# Minibinder variants against an Azospirillum ribbon-helix-helix protein

The target was a ribbon-helix-helix domain-containing protein from Azospirillum.

Target sequence: MQMRNIRVNGKRTSMKLMPVEWESLEEICTREHMTMSELVSKIDAERQDSDNLTGCVRVFALCYFRKAAGLSEPMPRHRAPETIAYAAE

Starting binder: MMTKVRFVRMAKRALKKAEGRDSYYVRKFKRLLYLFIYLVENGLVPLTPKEEADAAEEAAEEN

Here is the predicted structure of the unmutated complex.
């Protein structure tokens, strides 16, 4: 586990992830043209309950690369906001 | 309502559909998924009380 401090929506937040998870989030940041702070802040703002932010970030990364790999079941993209749904965990 | 336990179950189905496919993103997804499953099953991630109940039920079912 590797700990990083990230400013999330103006607050200093500590997150503990495995190196491969940090690497994956950095890849997402590069692809989406965001900083780590911007990406995590967006996930935090879109989650709907008081679930652990680190868990939401992990699920987000999984869903991102699942979609990128083309492993999603065929389903309407506009049925529900996928980012909000899994970030709400 | 999707808990981490239910998400892991759904993601395992996606992994089964990926058998025979070989791409950078498939490998990346597999690595993240196996790590996530390991962390959840070994209690290394915080869970909500509902998620804890689901995880305990699933572990008992496997054994």

All structures and binding outcomes here were estimated by computation, and none was measured.

(1) The change p.Phe29Lys replaced a ring on the binder's second helix that lay against target Leu62, Phe65, Arg66 and Leu71. With it in place, the binder was predicted to hold the target more loosely, and the starting design remained the parent. No reliable bound arrangement emerged, probably because lysine put a charge into a largely nonpolar site beside an arginine.

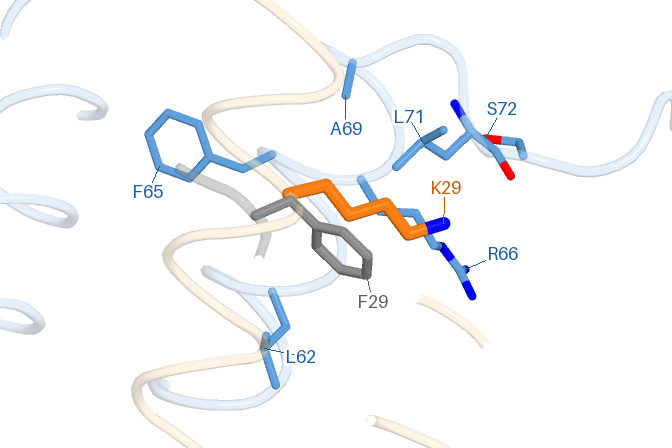
Overlay of p.Phe29Lys on the parent's pose, with the old side chain gray, the new one orange and target residues, including Leu62, Phe65, Arg66 and Leu71, blue. In every panel, a dashed line is a polar contact in that particular model; some don't hold up in repeat predictions, and the text doesn't count them.

(2) In p.Leu32Phe, a ring replaced the second-helix leucine that touched target Glu21, Ser24, Leu62 and Phe65. Predicted binding was judged worse than the parent's. The variant could not be placed with confidence, and the larger, rigid side chain may have fitted poorly between the target's helices.

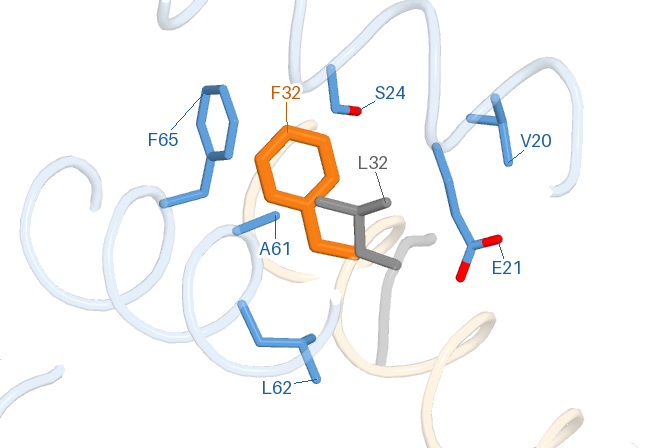
Overlay of p.Leu32Phe on the parent's pose near target Glu21, Ser24, Leu62 and Phe65.

(3) The change p.Phe29Gln put a neutral amide where the binder's ring met target Leu62, Phe65, Arg66 and Leu71. So changed, the binder was expected to bind less strongly. Its placement was uncertain. Since glutamine and lysine both fell short, the loss of buried nonpolar surface seemed a better explanation than charge alone.

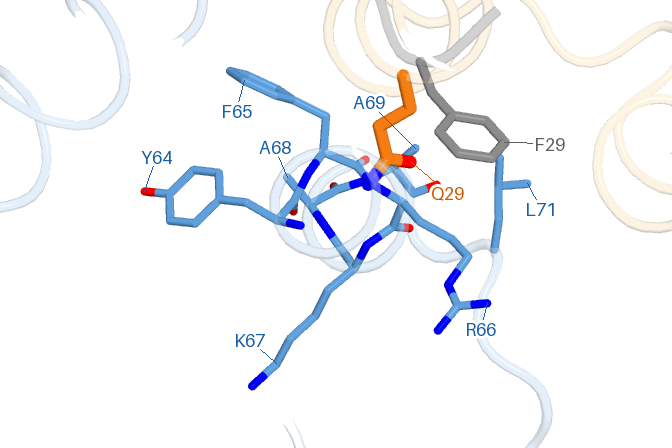
Overlay of p.Phe29Gln on the parent's pose near target Phe65, Arg66 and Leu71.

(4) Late in the second helix, p.Leu39Val shortened a side chain that rested on target Arg58. Engagement with the target was predicted to fade. No dependable complex was obtained. Valine may have been too short to reach the arginine's aliphatic stem, and it also favors helices less than leucine does.

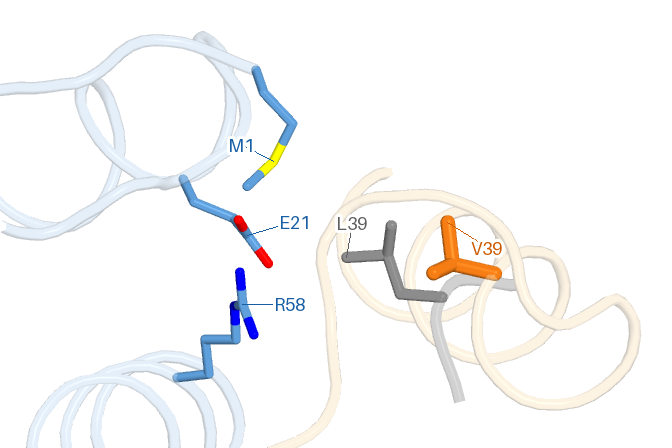
The p.Leu39Val site with target Met1, Glu21 and Arg58.

(5) The change p.Val26Asn affected a second-helix residue that only grazed target Ala69. For predicted binding, it was a step backward from the parent. The bound position was unresolved, and so slight a contact explained little. Asparagine may have disturbed the binder's own helix or packing.

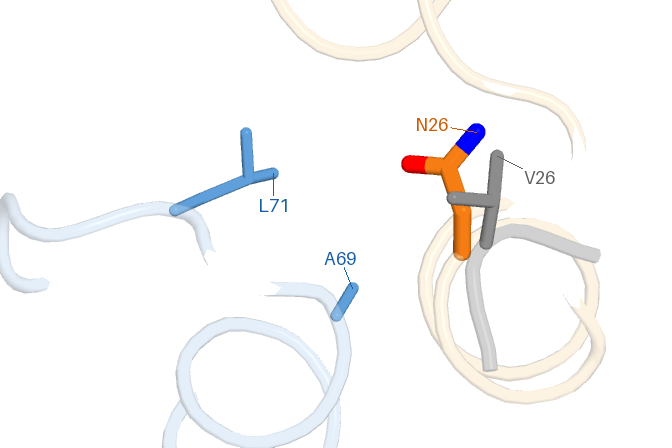
The p.Val26Asn site with target Ala69 and Leu71.

(6) With p.Leu32Trp, the largest side chain replaced the binder leucine seated among target Glu21, Ser24, Leu62 and Phe65. Once this change was made, modelled binding loosened. As with phenylalanine, no trustworthy pose resulted, which suggested that the site had little room for a broad ring.

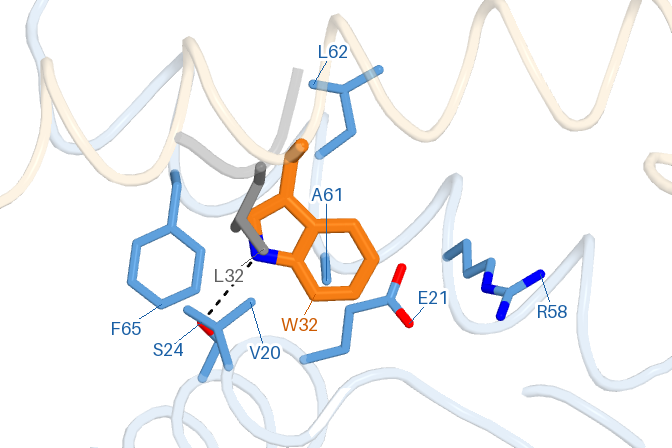
The p.Leu32Trp site with target Glu21, Ser24, Leu62 and Phe65.

(7) On the third helix, p.Glu51Asp shortened an acidic residue that had no lasting contact with the target. Its predicted binding was judged better, and this variant became the parent. The new aspartate made no steady contact either. Elsewhere, binder Met1 came to rest on the target's Asp51, and binder Lys17 traded a salt bridge with target Glu73 for a hydrogen bond to the backbone of target Ser72. Any benefit was presumably indirect, as the contacts gave no clear cause.

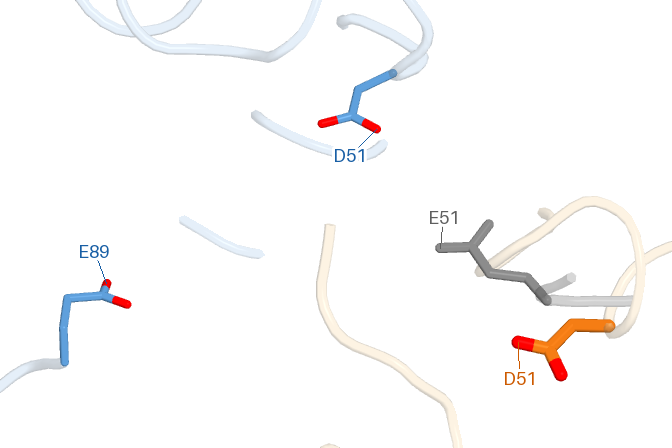
The binder's p.Glu51Asp site with target Asp51 and Glu89.

(8) The change p.Phe7Ala removed a first-helix ring that leaned on target Leu62 in the parent. The resulting binder was expected to bind more strongly and became the new parent. Binder Ala7 touched target Val59, while binder Ala11 and Ala14 gained contacts with target Leu62 and Leu71, respectively. Binder Met1 moved from target Asp51 to Cys56, and binder Lys17 let go of target Leu71 and Ser72. Removing bulk may have let the first helix settle closer to the target.

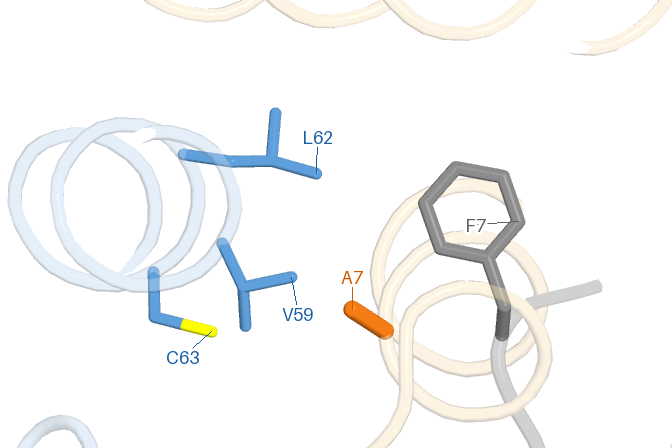
The p.Phe7Ala site with target Val59, Leu62 and Cys63.

(9) Early in the second helix, p.Tyr25Pro replaced a tyrosine that hydrogen-bonded to target Arg31 and lay against it and target Phe65, Ala68 and Ala69. Engagement was predicted to fall sharply. The variant had no convincing placement. Proline offered neither the hydroxyl nor the aromatic face, and it may also have distorted the helix.

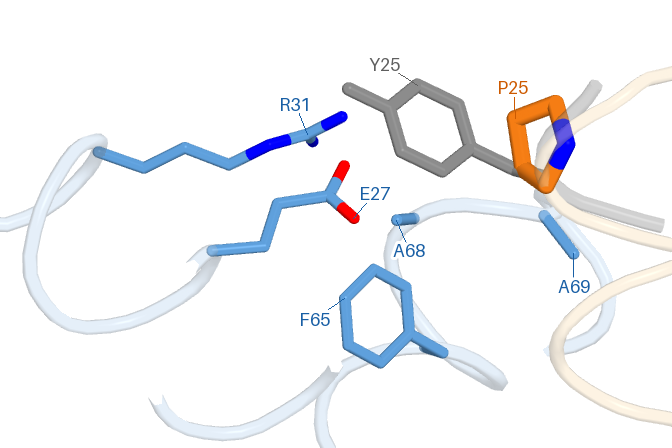
The p.Tyr25Pro site with target Arg31, Phe65, Ala68 and Ala69.

(10) The change p.Ala18Tyr enlarged a residue near the end of the first helix that touched target Leu71. In predicted binding, it was a large step backward. The tyrosine still met that leucine, but the binder shifted. Binder Leu32 gained contacts with target Ala61 and Leu62, while binder Met1, Ala7 and Ala11 lost theirs with target Cys56, Val59 and Leu62. The ring probably levered the first helix away.

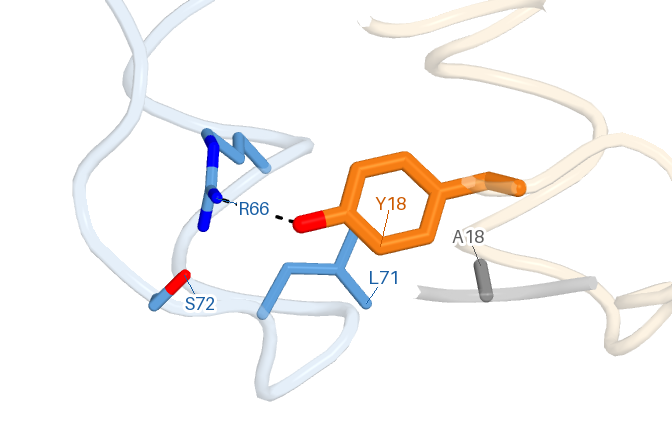
The p.Ala18Tyr site with target Arg66, Leu71 and Ser72.

(11) In p.Ala14Val, a branched side chain replaced the first-helix alanine tucked against target Arg66 and Leu71. With valine there, the binder was predicted to bind far more loosely. No reliable complex was modelled, possibly because the helices met too closely to admit two more methyl groups.

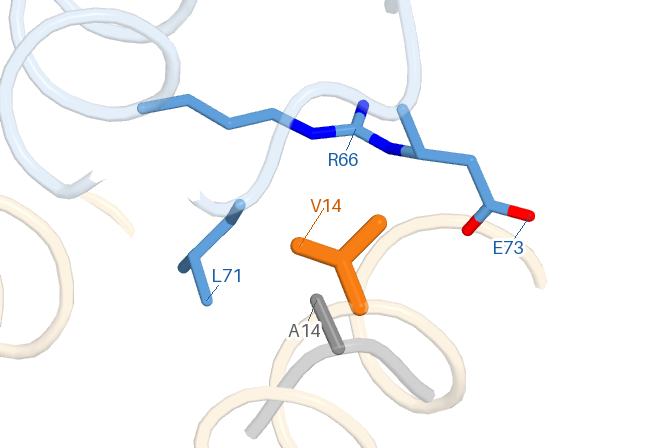
The p.Ala14Val site with target Arg66, Leu71 and Glu73.

(12) The change p.Phe36Val removed a second-helix ring that covered target Arg58, Val59 and Leu62. Against the parent, its computed binding was judged far worse. Its position on the target was uncertain. A short side chain branched next to the backbone probably left this patch unfilled and suited the helix poorly.

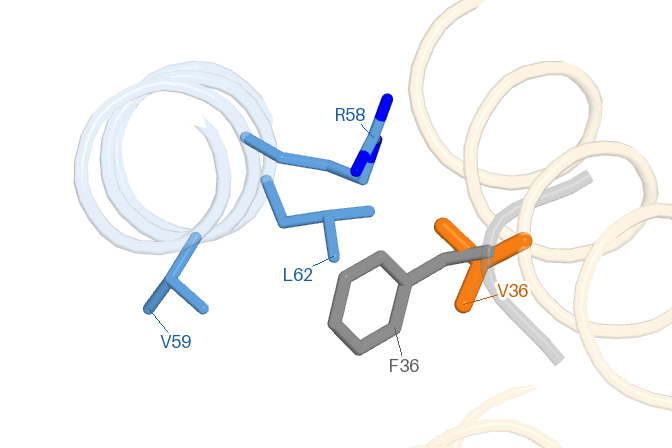
The p.Phe36Val site with target Arg58, Val59 and Leu62.

(13) With p.Leu33Ala, a second-helix leucine that contacted target Leu62 was cut back to a methyl group. This binder was expected to bind more strongly and was carried forward as the parent. The alanine only brushed target Leu62, which binder Met10 now contacted in place of binder Ala11. Binder Lys17 regained target Leu71 and the backbone of Ser72, while binder Ala14 lost target Leu71. The freed space may have allowed better packing around target Leu62.

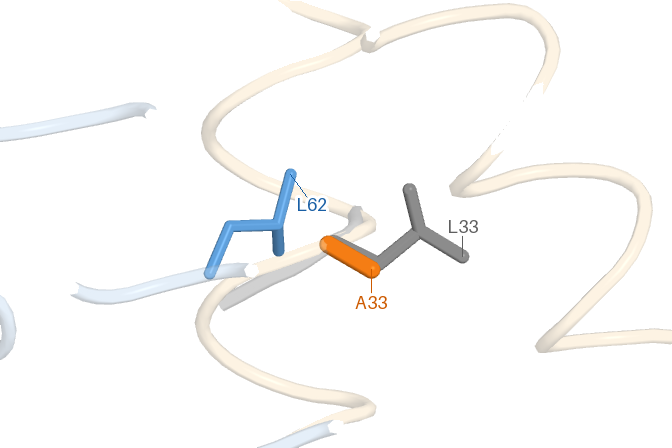
The p.Leu33Ala site with target Leu62.

(14) The change p.Ala14Ser added a hydroxyl to the first-helix residue that now rested on target Arg66. Predicted engagement held about steady, and the parent was kept. Serine retained the contact and added a hydrogen bond to that arginine. Binder Met10 reached target Cys63, the hydrogen bond from binder Lys17 moved from the backbone of target Ser72 to that of Leu71, and binder Arg13 lost its salt bridge with target Glu73. Unlike valine, serine seemed small enough to fit, with gains and losses roughly cancelling.

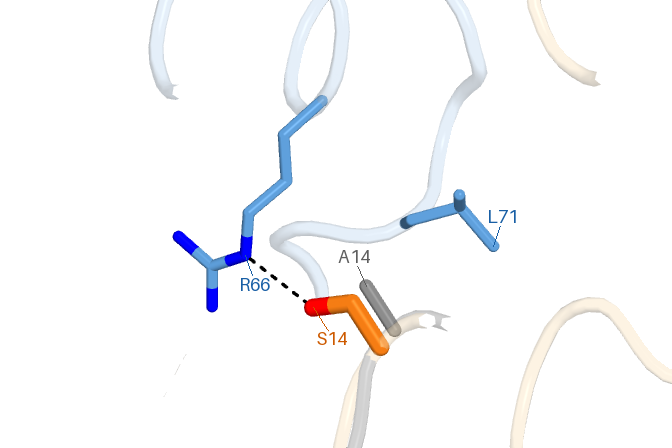
The p.Ala14Ser site with target Arg66 and Leu71.

(15) In p.Phe36Leu, an aliphatic side chain replaced the binder ring lying over target Arg58, Val59 and Leu62. For predicted binding this was neither a clear gain nor a loss, so the parent stayed. Leucine only skimmed target Arg58 and Leu62, but binder Leu32 picked up target Leu62 and binder Lys17 hydrogen-bonded to the backbone of target Leu71. Longer than valine and better suited to a helix, leucine apparently preserved enough of the fit.

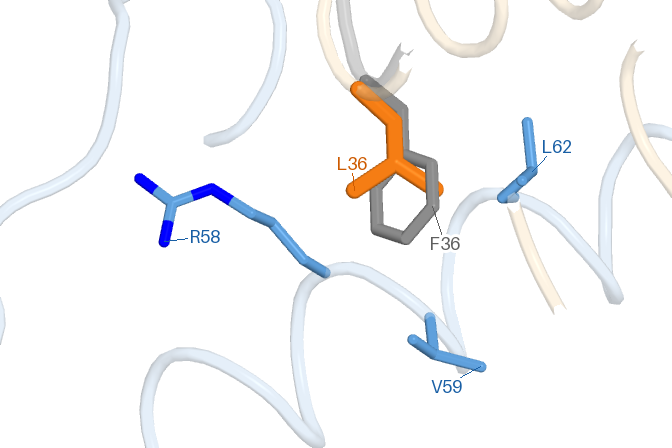
The p.Phe36Leu site with target Arg58, Val59 and Leu62.

(16) The change p.Leu32His put a polar ring where the binder's leucine now met target Val20, Glu21, Ser24, Ala61 and Phe65. With it adopted, modelled binding was looser, and the parent was retained. Histidine hydrogen-bonded to target Ser24 and touched target Glu21, Ala61 and Leu62, but no longer Val20 or Phe65. Binder Arg31 also lost target Val20. The new bond probably did not repay the lost packing, in keeping with the poor fit of the other rings here.

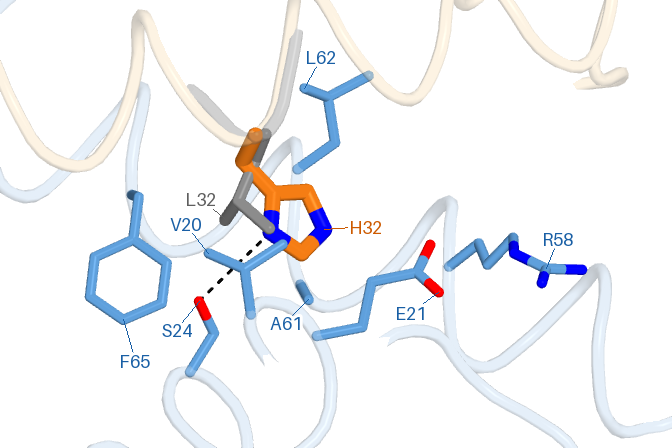
The p.Leu32His site with target Val20, Glu21, Ser24, Ala61, Leu62 and Phe65.

The best design overall carried p.Phe7Ala + p.Leu33Ala + p.Glu51Asp and was predicted to bind far better than the starting binder, with a confidently modelled interface.

Final binder: MMTKVRAVRMAKRALKKAEGRDSYYVRKFKRLAYLFIYLVENGLVPLTPKDEADAAEEAAEEN

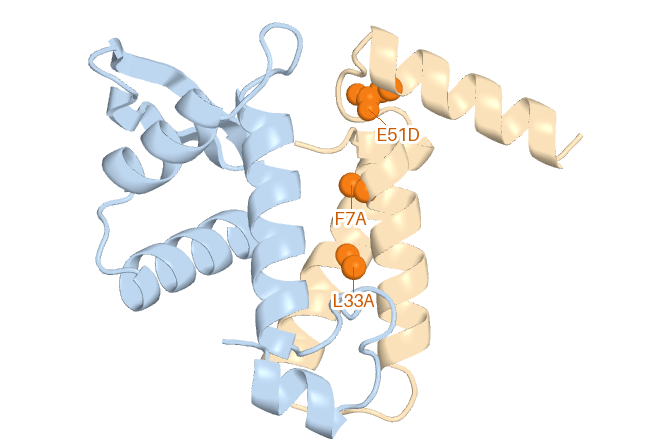
The whole final complex, with the target pale blue, the binder pale orange and side chains that differ from the start as orange spheres.

The predictions favored an interface carried by the binder's second helix, over the target surface from Arg58 to Leu71 and the neighboring target helix around Ser24. In the binder, they favored Tyr25 for packing and hydrogen bonding, nonpolar Phe29 over polar replacements, Leu32 over any ring tried, phenylalanine or leucine at position 36, and Leu39 over valine. Small side chains were preferred around this core: alanine at binder positions 7, 18 and 33, and alanine or serine at 14. Binder Val26 and Asp51 were also favored, for reasons the contacts left unclear. The changes to avoid, by these predictions, were added bulk at binder positions 14 and 18, proline at 25, and short or polar replacements at 29, 32, 36 and 39.